The target is a BFN domain-containing protein from Thermoprotei.

Target sequence: MLASVLEGEDWNGYVLPIMIGMPEASAIQAALEGYIAERPMTHDLIMSMLGALGVIIEKVTIDALINNVFTATIVLNESGKSIYVDARPSDSIALALRANAPIFVARRLIKNAIPKDAVELD

Starting minibinder sequence: MRWRKLYLLYKFPAGASPIEEEDENGNVYVEVPAGVADEDMSDEELRRLIREMEEEYERIRRRRFSQ

Here is the predicted structure of the unmutated complex.
Amino acid sequence: MLASVLEGEDWNGYVLPIMIGMPEASAIQAALEGYIAERPMTHDLIMSMLGALGVIIEKVTIDALINNVFTATIVLNESGKSIYVDARPSDSIALALRANAPIFVARRLIKNAIPKDAVELD
Amino acid sequence: MRWRKLYLLYKFPAGASPIEEEDENGNVYVEVPAGVADEDMSDEELRRLIREMEEEYERIRRRRFSQ
């Protein structure tokens, strides 16, 4: 059902819900809003370290759902060389937003998504 | 700050062609906007969040096609 929607039908706006904790959500929200905390967050420190090393976040990917845990990869670029780092989706997204790097989701995971109309209630 | 369960929404606008990439193994990936919702969010707040994510996706598409 969901796969046929992706393979030739309109992408109706599906939502992939990933449960995360409050601290993880706060890190993502700060990046979305451009909020600068009085004390640097861990993700801000990571960005500073990557900058000092001349390493760029190329993209992040949300790869799979294994044993009810979503997995992600941070793809780094060091002078043209791609480096792959396993990470939690929350950290990957928090860093991607700070880096203005694209966020990708594996197409197979759309089977775990829900229609946006199921989220929108009256 | 106490620990709570939250969820993260990824959003694909209706009617838009997805921005896709394929890796070396043939796995296909779709570019998405991100948003965060609190469990306590009202239905109105969730609808607003989804609209904002749809708008962000349209900005991403415009940027990519204007480059």

All structures here are computed rather than measured, so read every effect on binding as a prediction.

We begin by changing Y to N at position 29 of the binder, and the modelled interface deteriorates sharply. Y29, on the third strand, lies against target T61, F104, V105 and A106 and hydrogen-bonds to D63. With asparagine, no reliable binding arrangement emerges, probably because a short amide cannot cover the surface that the ring does.

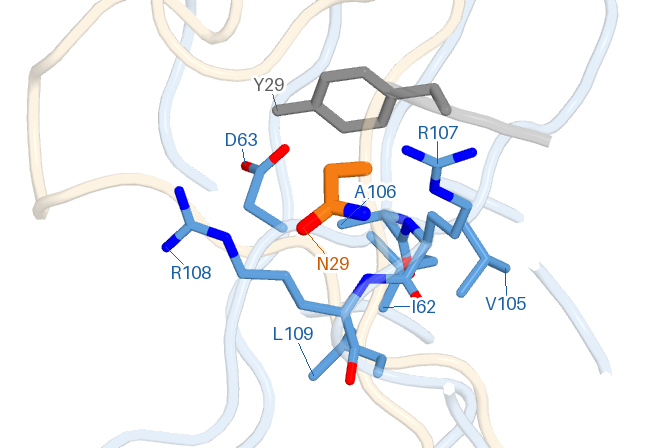
Y to N at position 29, overlaid on the parent pose near target D63, V105 and A106, with the old side chain gray, the new one orange and target residues blue. These views use one predicted model apiece and draw its polar contacts as dashes; the discussion ignores those that don't recur across predictions.

Round two puts D to F at position 43, in the binder's helix, and the calculation is indifferent. Contact with target L121 gives way to contact with E120, apparently an even trade, so we keep the parent sequence.

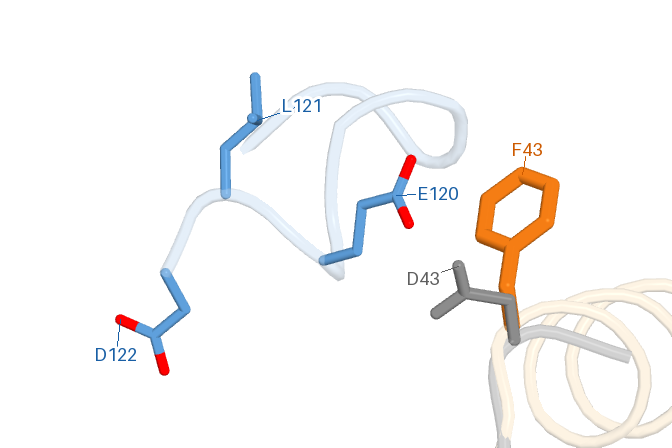
D to F at position 43, beside target E120, L121 and D122.

Next comes E to W at position 31, which leaves predicted binding about the same. Both side chains rest on target P102 and F104. The large ring finds no additional partner, and the substitution is dropped.

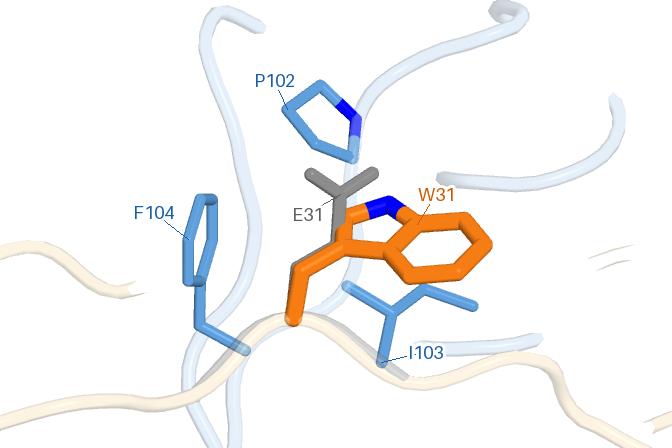
E to W at position 31, with target P102, I103 and F104.

In round four, Y to Q at position 29 is strongly disfavored by the calculation. The binder cannot be placed with confidence. Glutamine reaches farther than asparagine and can donate a hydrogen bond, but it seems no replacement for a ring lying along target F104 to A106.

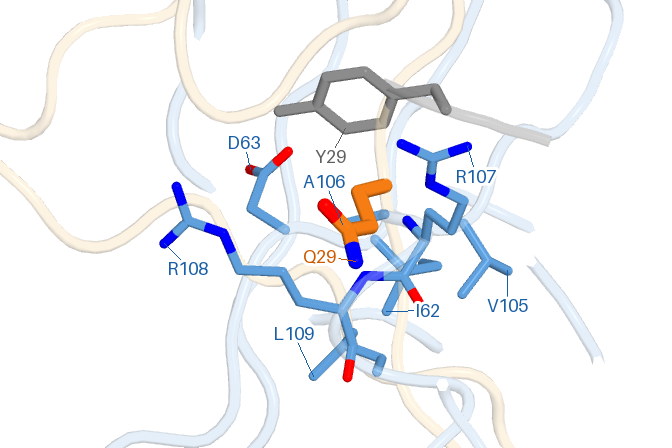
Y to Q at position 29, overlaid on the parent pose near target D63, V105 and A106.

Round five, L to F at position 9 on the first strand, is computed to be favorable. Leucine touches target V15, whereas phenylalanine meets G13 and K116. Elsewhere, binder W3 leaves target G21. The broader ring may fit this surface better, including the hydrocarbon stem of the lysine. F9 joins the parent sequence.

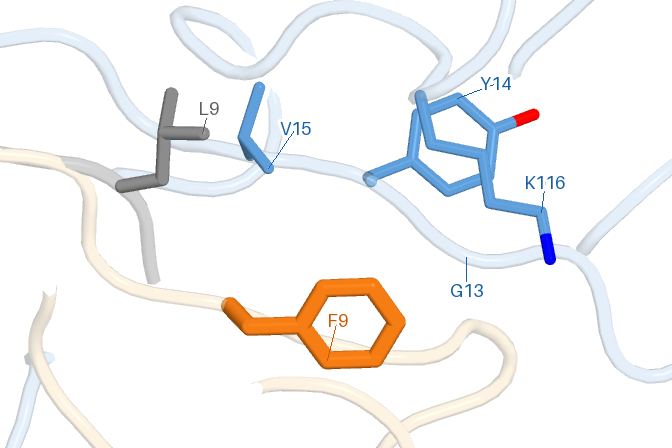
L to F at position 9, with the old binder overlaid on the new pose near target G13, V15 and K116.

Now we pair A to S at position 14 with V to L at position 32, and the modelled interface deteriorates badly. Binder A14 has no steady partner, while V32 makes a backbone hydrogen bond with target I103 and nestles against I103 and V105. The variant has no dependable pose. Crowding by the longer leucine is plausible, but this round cannot separate the substitutions.

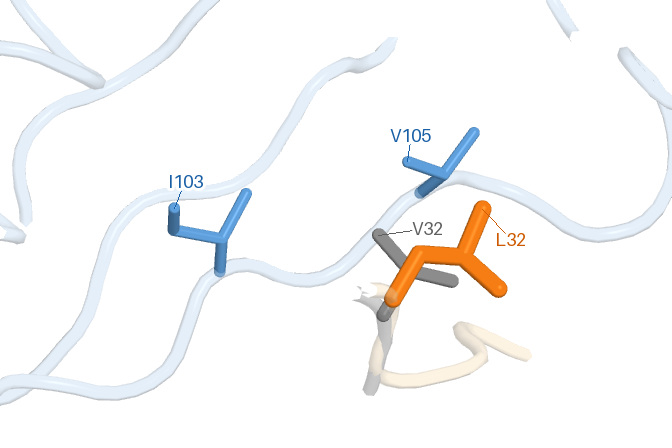
V to L at position 32, beside target I103 and V105.

With Y to L at position 10 in round seven, the modelled interface improves. In the parent, Y10 pairs its backbone with target Y14 and touches I110. L10 pairs with target L16 instead and sits against L16 and V105.

The pose shifts as well. Binder L6 takes over from R4 in bonding to the backbone of target I20 and touching M22, and it also reaches A25, while binder W3 leaves target M19. It looks as though the strand slides by two residues, letting leucine settle on a nonpolar patch. We carry L10 forward.

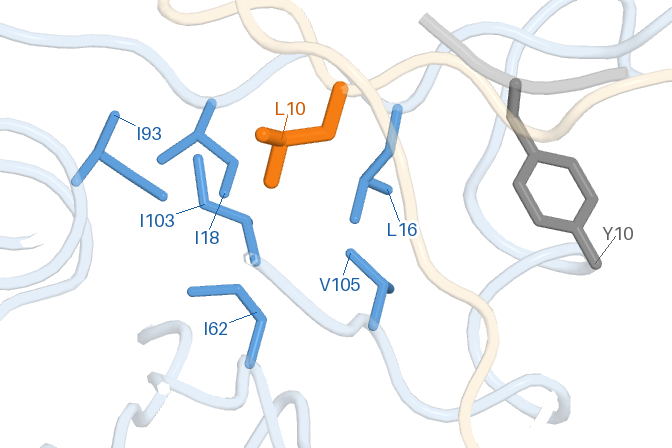
Y to L at position 10, with the old binder overlaid on the new pose near target L16, I18 and V105.

Round eight changes F to G at position 12, and the calculation strongly disfavors it. F12 bonds to the backbone of target Y14, with its ring among Y14, V105, L109, I110 and A113. Glycine only grazes target W11. The pose moves, and binder R4 reclaims target I20 and M22 from L6, suggesting that the ring holds the strand in register.

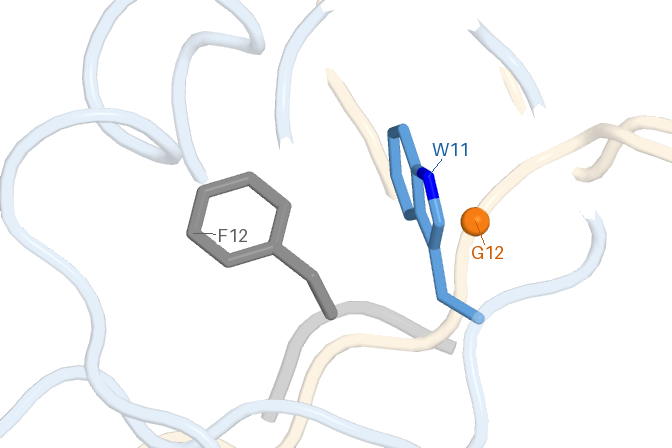
F to G at position 12, with the old binder overlaid on the new pose near target W11.

V to E at position 36, our ninth round, is computed to be highly unfavorable. Valine, on the fourth strand, touches target I28; with glutamate, no convincing complex forms in the model. Bringing a charge against that nonpolar helix residue is a likely cost.

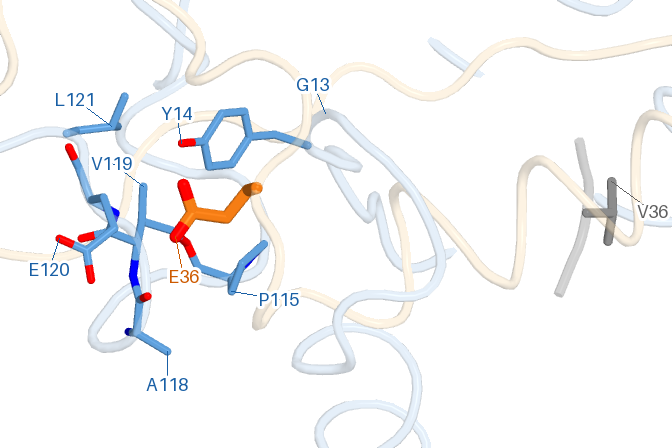
V to E at position 36, overlaid on the parent pose, with target Y14, P115 and V119 among the residues drawn.

Round ten combines L to A at position 10 with Y to R at position 29, and the modelled interface deteriorates severely. No trustworthy pose remains. Alanine offers less surface to target L16 and V105, and arginine removes the ring beside T61 and F104, so either or both could be responsible.

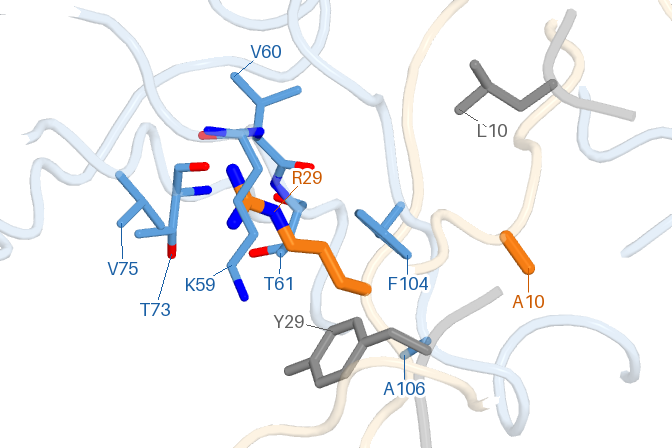
Y to R at position 29 and L to A at position 10, overlaid on the parent pose, with target K59, T61 and F104.

In round eleven we have G to L at position 35, which is heavily disfavored by the calculation. Glycine only brushes target L32, yet the leucine variant has no reliable placement. So faint a contact does not explain the result; perhaps the binder needs glycine's small size or backbone freedom here.

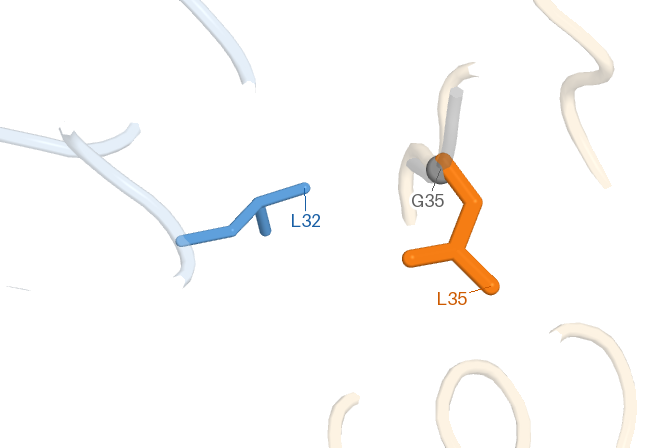
G to L at position 35, beside target L32.

Round twelve, A to H at position 14, is computed to be roughly neutral. Alanine skims target N12 and G13, while histidine rests on N12, and binder L6 picks up packing against target I20. These contacts seem to add little, and the parent sequence stands.

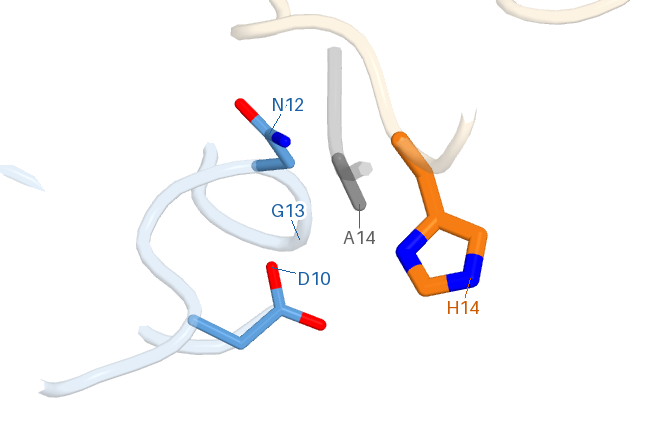
A to H at position 14, near target D10, N12 and G13.

Then we take Y to Q at position 29 together with D to E at position 43, a pair computed to be very unfavorable. The binder has no well-defined pose. In this parent, D43 hardly reaches target S4, whereas Y29 retains its packing and its bond to target D63. Since glutamine at 29 is damaging alone in round four, it is the likelier cause.

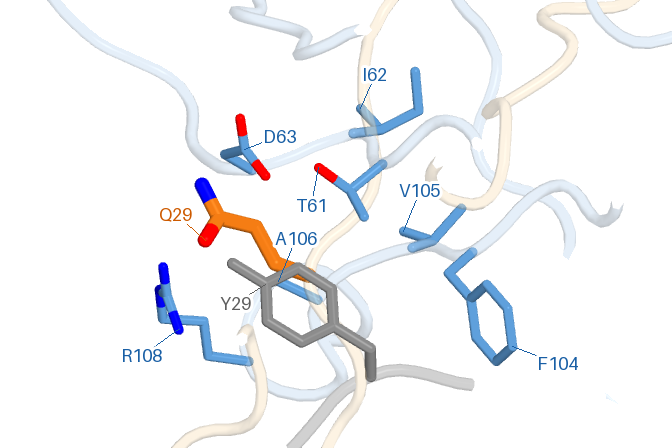
Y to Q at position 29, overlaid on the parent pose near target T61, D63 and F104.

Round fourteen makes A to S at position 14 by itself, and the modelled interface holds steady. Serine leans on target N12, which alanine only skims, but it is not retained. Although the parent has changed since round six, this points to leucine at 32 as the trouble there.

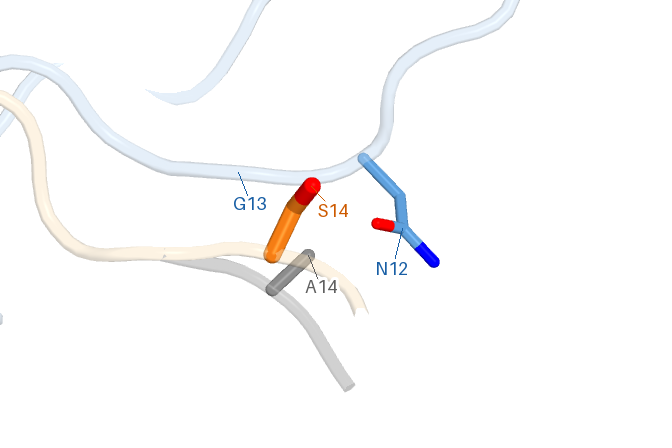
A to S at position 14, beside target N12 and G13.

Round fifteen brings K to L at position 11 and E to L at position 31, and the calculation favors the pair. K11 hydrogen-bonds to the backbone of target N12 and contacts V15, while L11 only brushes Y14 and V15. L31 keeps glutamate's partners, target P102 and F104. Elsewhere, binder Y7, F9 and I50 gain contacts with target I18, V119 and V15, respectively.

Leucine may suit the nonpolar P102 and F104 better than a charge does, or the first strand may settle more closely. Neither substitution is tested alone, and both enter the parent sequence.

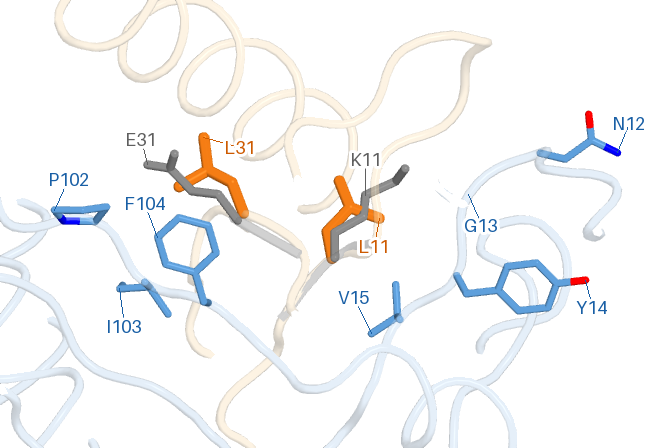
K to L at position 11 and E to L at position 31, with target N12, V15, P102 and F104.

In round sixteen, L to W at position 46 makes the modelled interface deteriorate. From the binder's helix, leucine touches target V119 and L121. Tryptophan reaches V15, K116 and V119 and hydrogen-bonds to the K116 backbone. Some other contacts are gained, but binder Y7, F12 and I50 lose target I18, L109 and V15, respectively. The bulky ring may disturb more useful packing than it supplies.

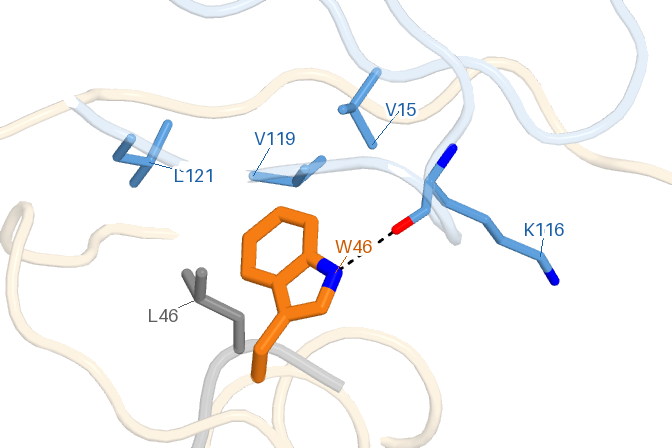
L to W at position 46, among target V15, K116, V119 and L121.

Round seventeen, F to L at position 12, is computed to be unfavorable. Leucine preserves the backbone bond to target Y14 and the packing on Y14, V105 and I110, but misses L109 and A113. Binder I50 also loses target V15. The penalty is milder than with glycine, consistent with a hydrophobic pocket that is now partly filled.

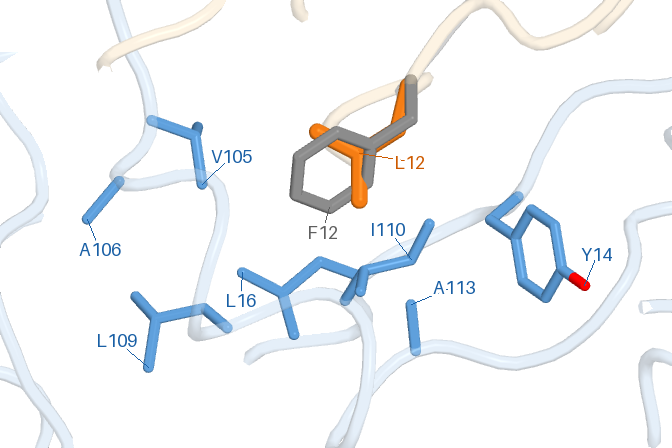
F to L at position 12, among target Y14, V105, L109, I110 and A113.

With E to I at position 20 in round eighteen, the modelled interface deteriorates greatly. E20, on the second strand, hydrogen-bonds to target S4 and the backbone of V5 and forms a salt bridge with R107. An isoleucine side chain can do none of this, which probably explains why the binder's placement becomes uncertain.

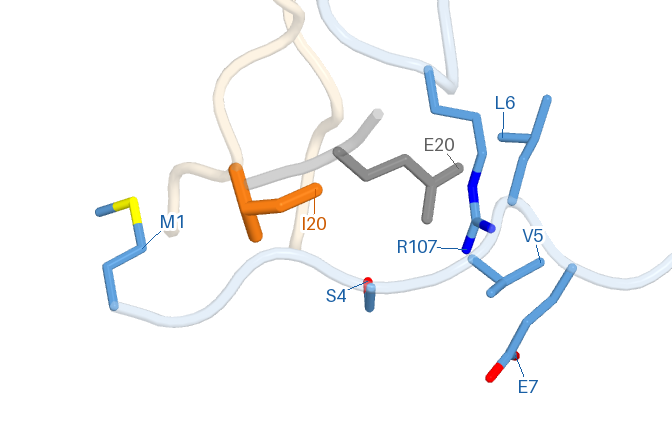
E to I at position 20, overlaid on the parent pose near target S4, V5 and R107.

The best design is therefore the one from round fifteen, carrying F9, L10, L11 and L31. The calculation favors it far above the start, and its interface is predicted with confidence.

Final sequence: MRWRKLYLFLLFPAGASPIEEEDENGNVYVLVPAGVADEDMSDEELRRLIREMEEEYERIRRRRFSQ

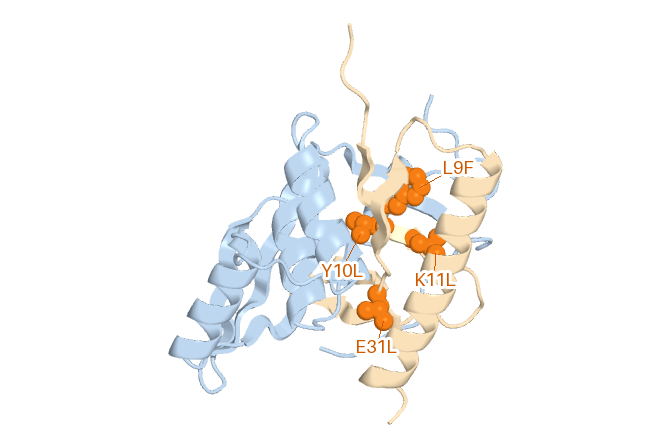
The whole final complex, with the target pale blue, the binder pale orange and side chains that differ from the start as orange spheres.

So what does this target want? The predictions favor a binder that pairs backbones along two stretches: binder positions 6 to 12 with target Y14 to I20, and binder positions 28 to 32 with target I103 to R107. On the first, they prefer phenylalanine at 9, leucine over tyrosine at 10, and phenylalanine filling the pocket at 12. On the second, they prefer tyrosine at 29, for both packing and a hydrogen bond, and probably a compact valine at 32. Leucines at 11 and 31 are favored as a pair.

Around these strands, the predictions favor keeping glutamate at 20 for its polar partners, glycine at 35, nonpolar valine at 36 and leucine at 46. They argue against shrinking 12, putting an amide at 29, removing the carboxylate at 20, charging 36 or adding bulk at 35 and 46. The substitutions tried alone at 14 and 43 make little computed difference, a reminder that a new contact need not mean better predicted binding.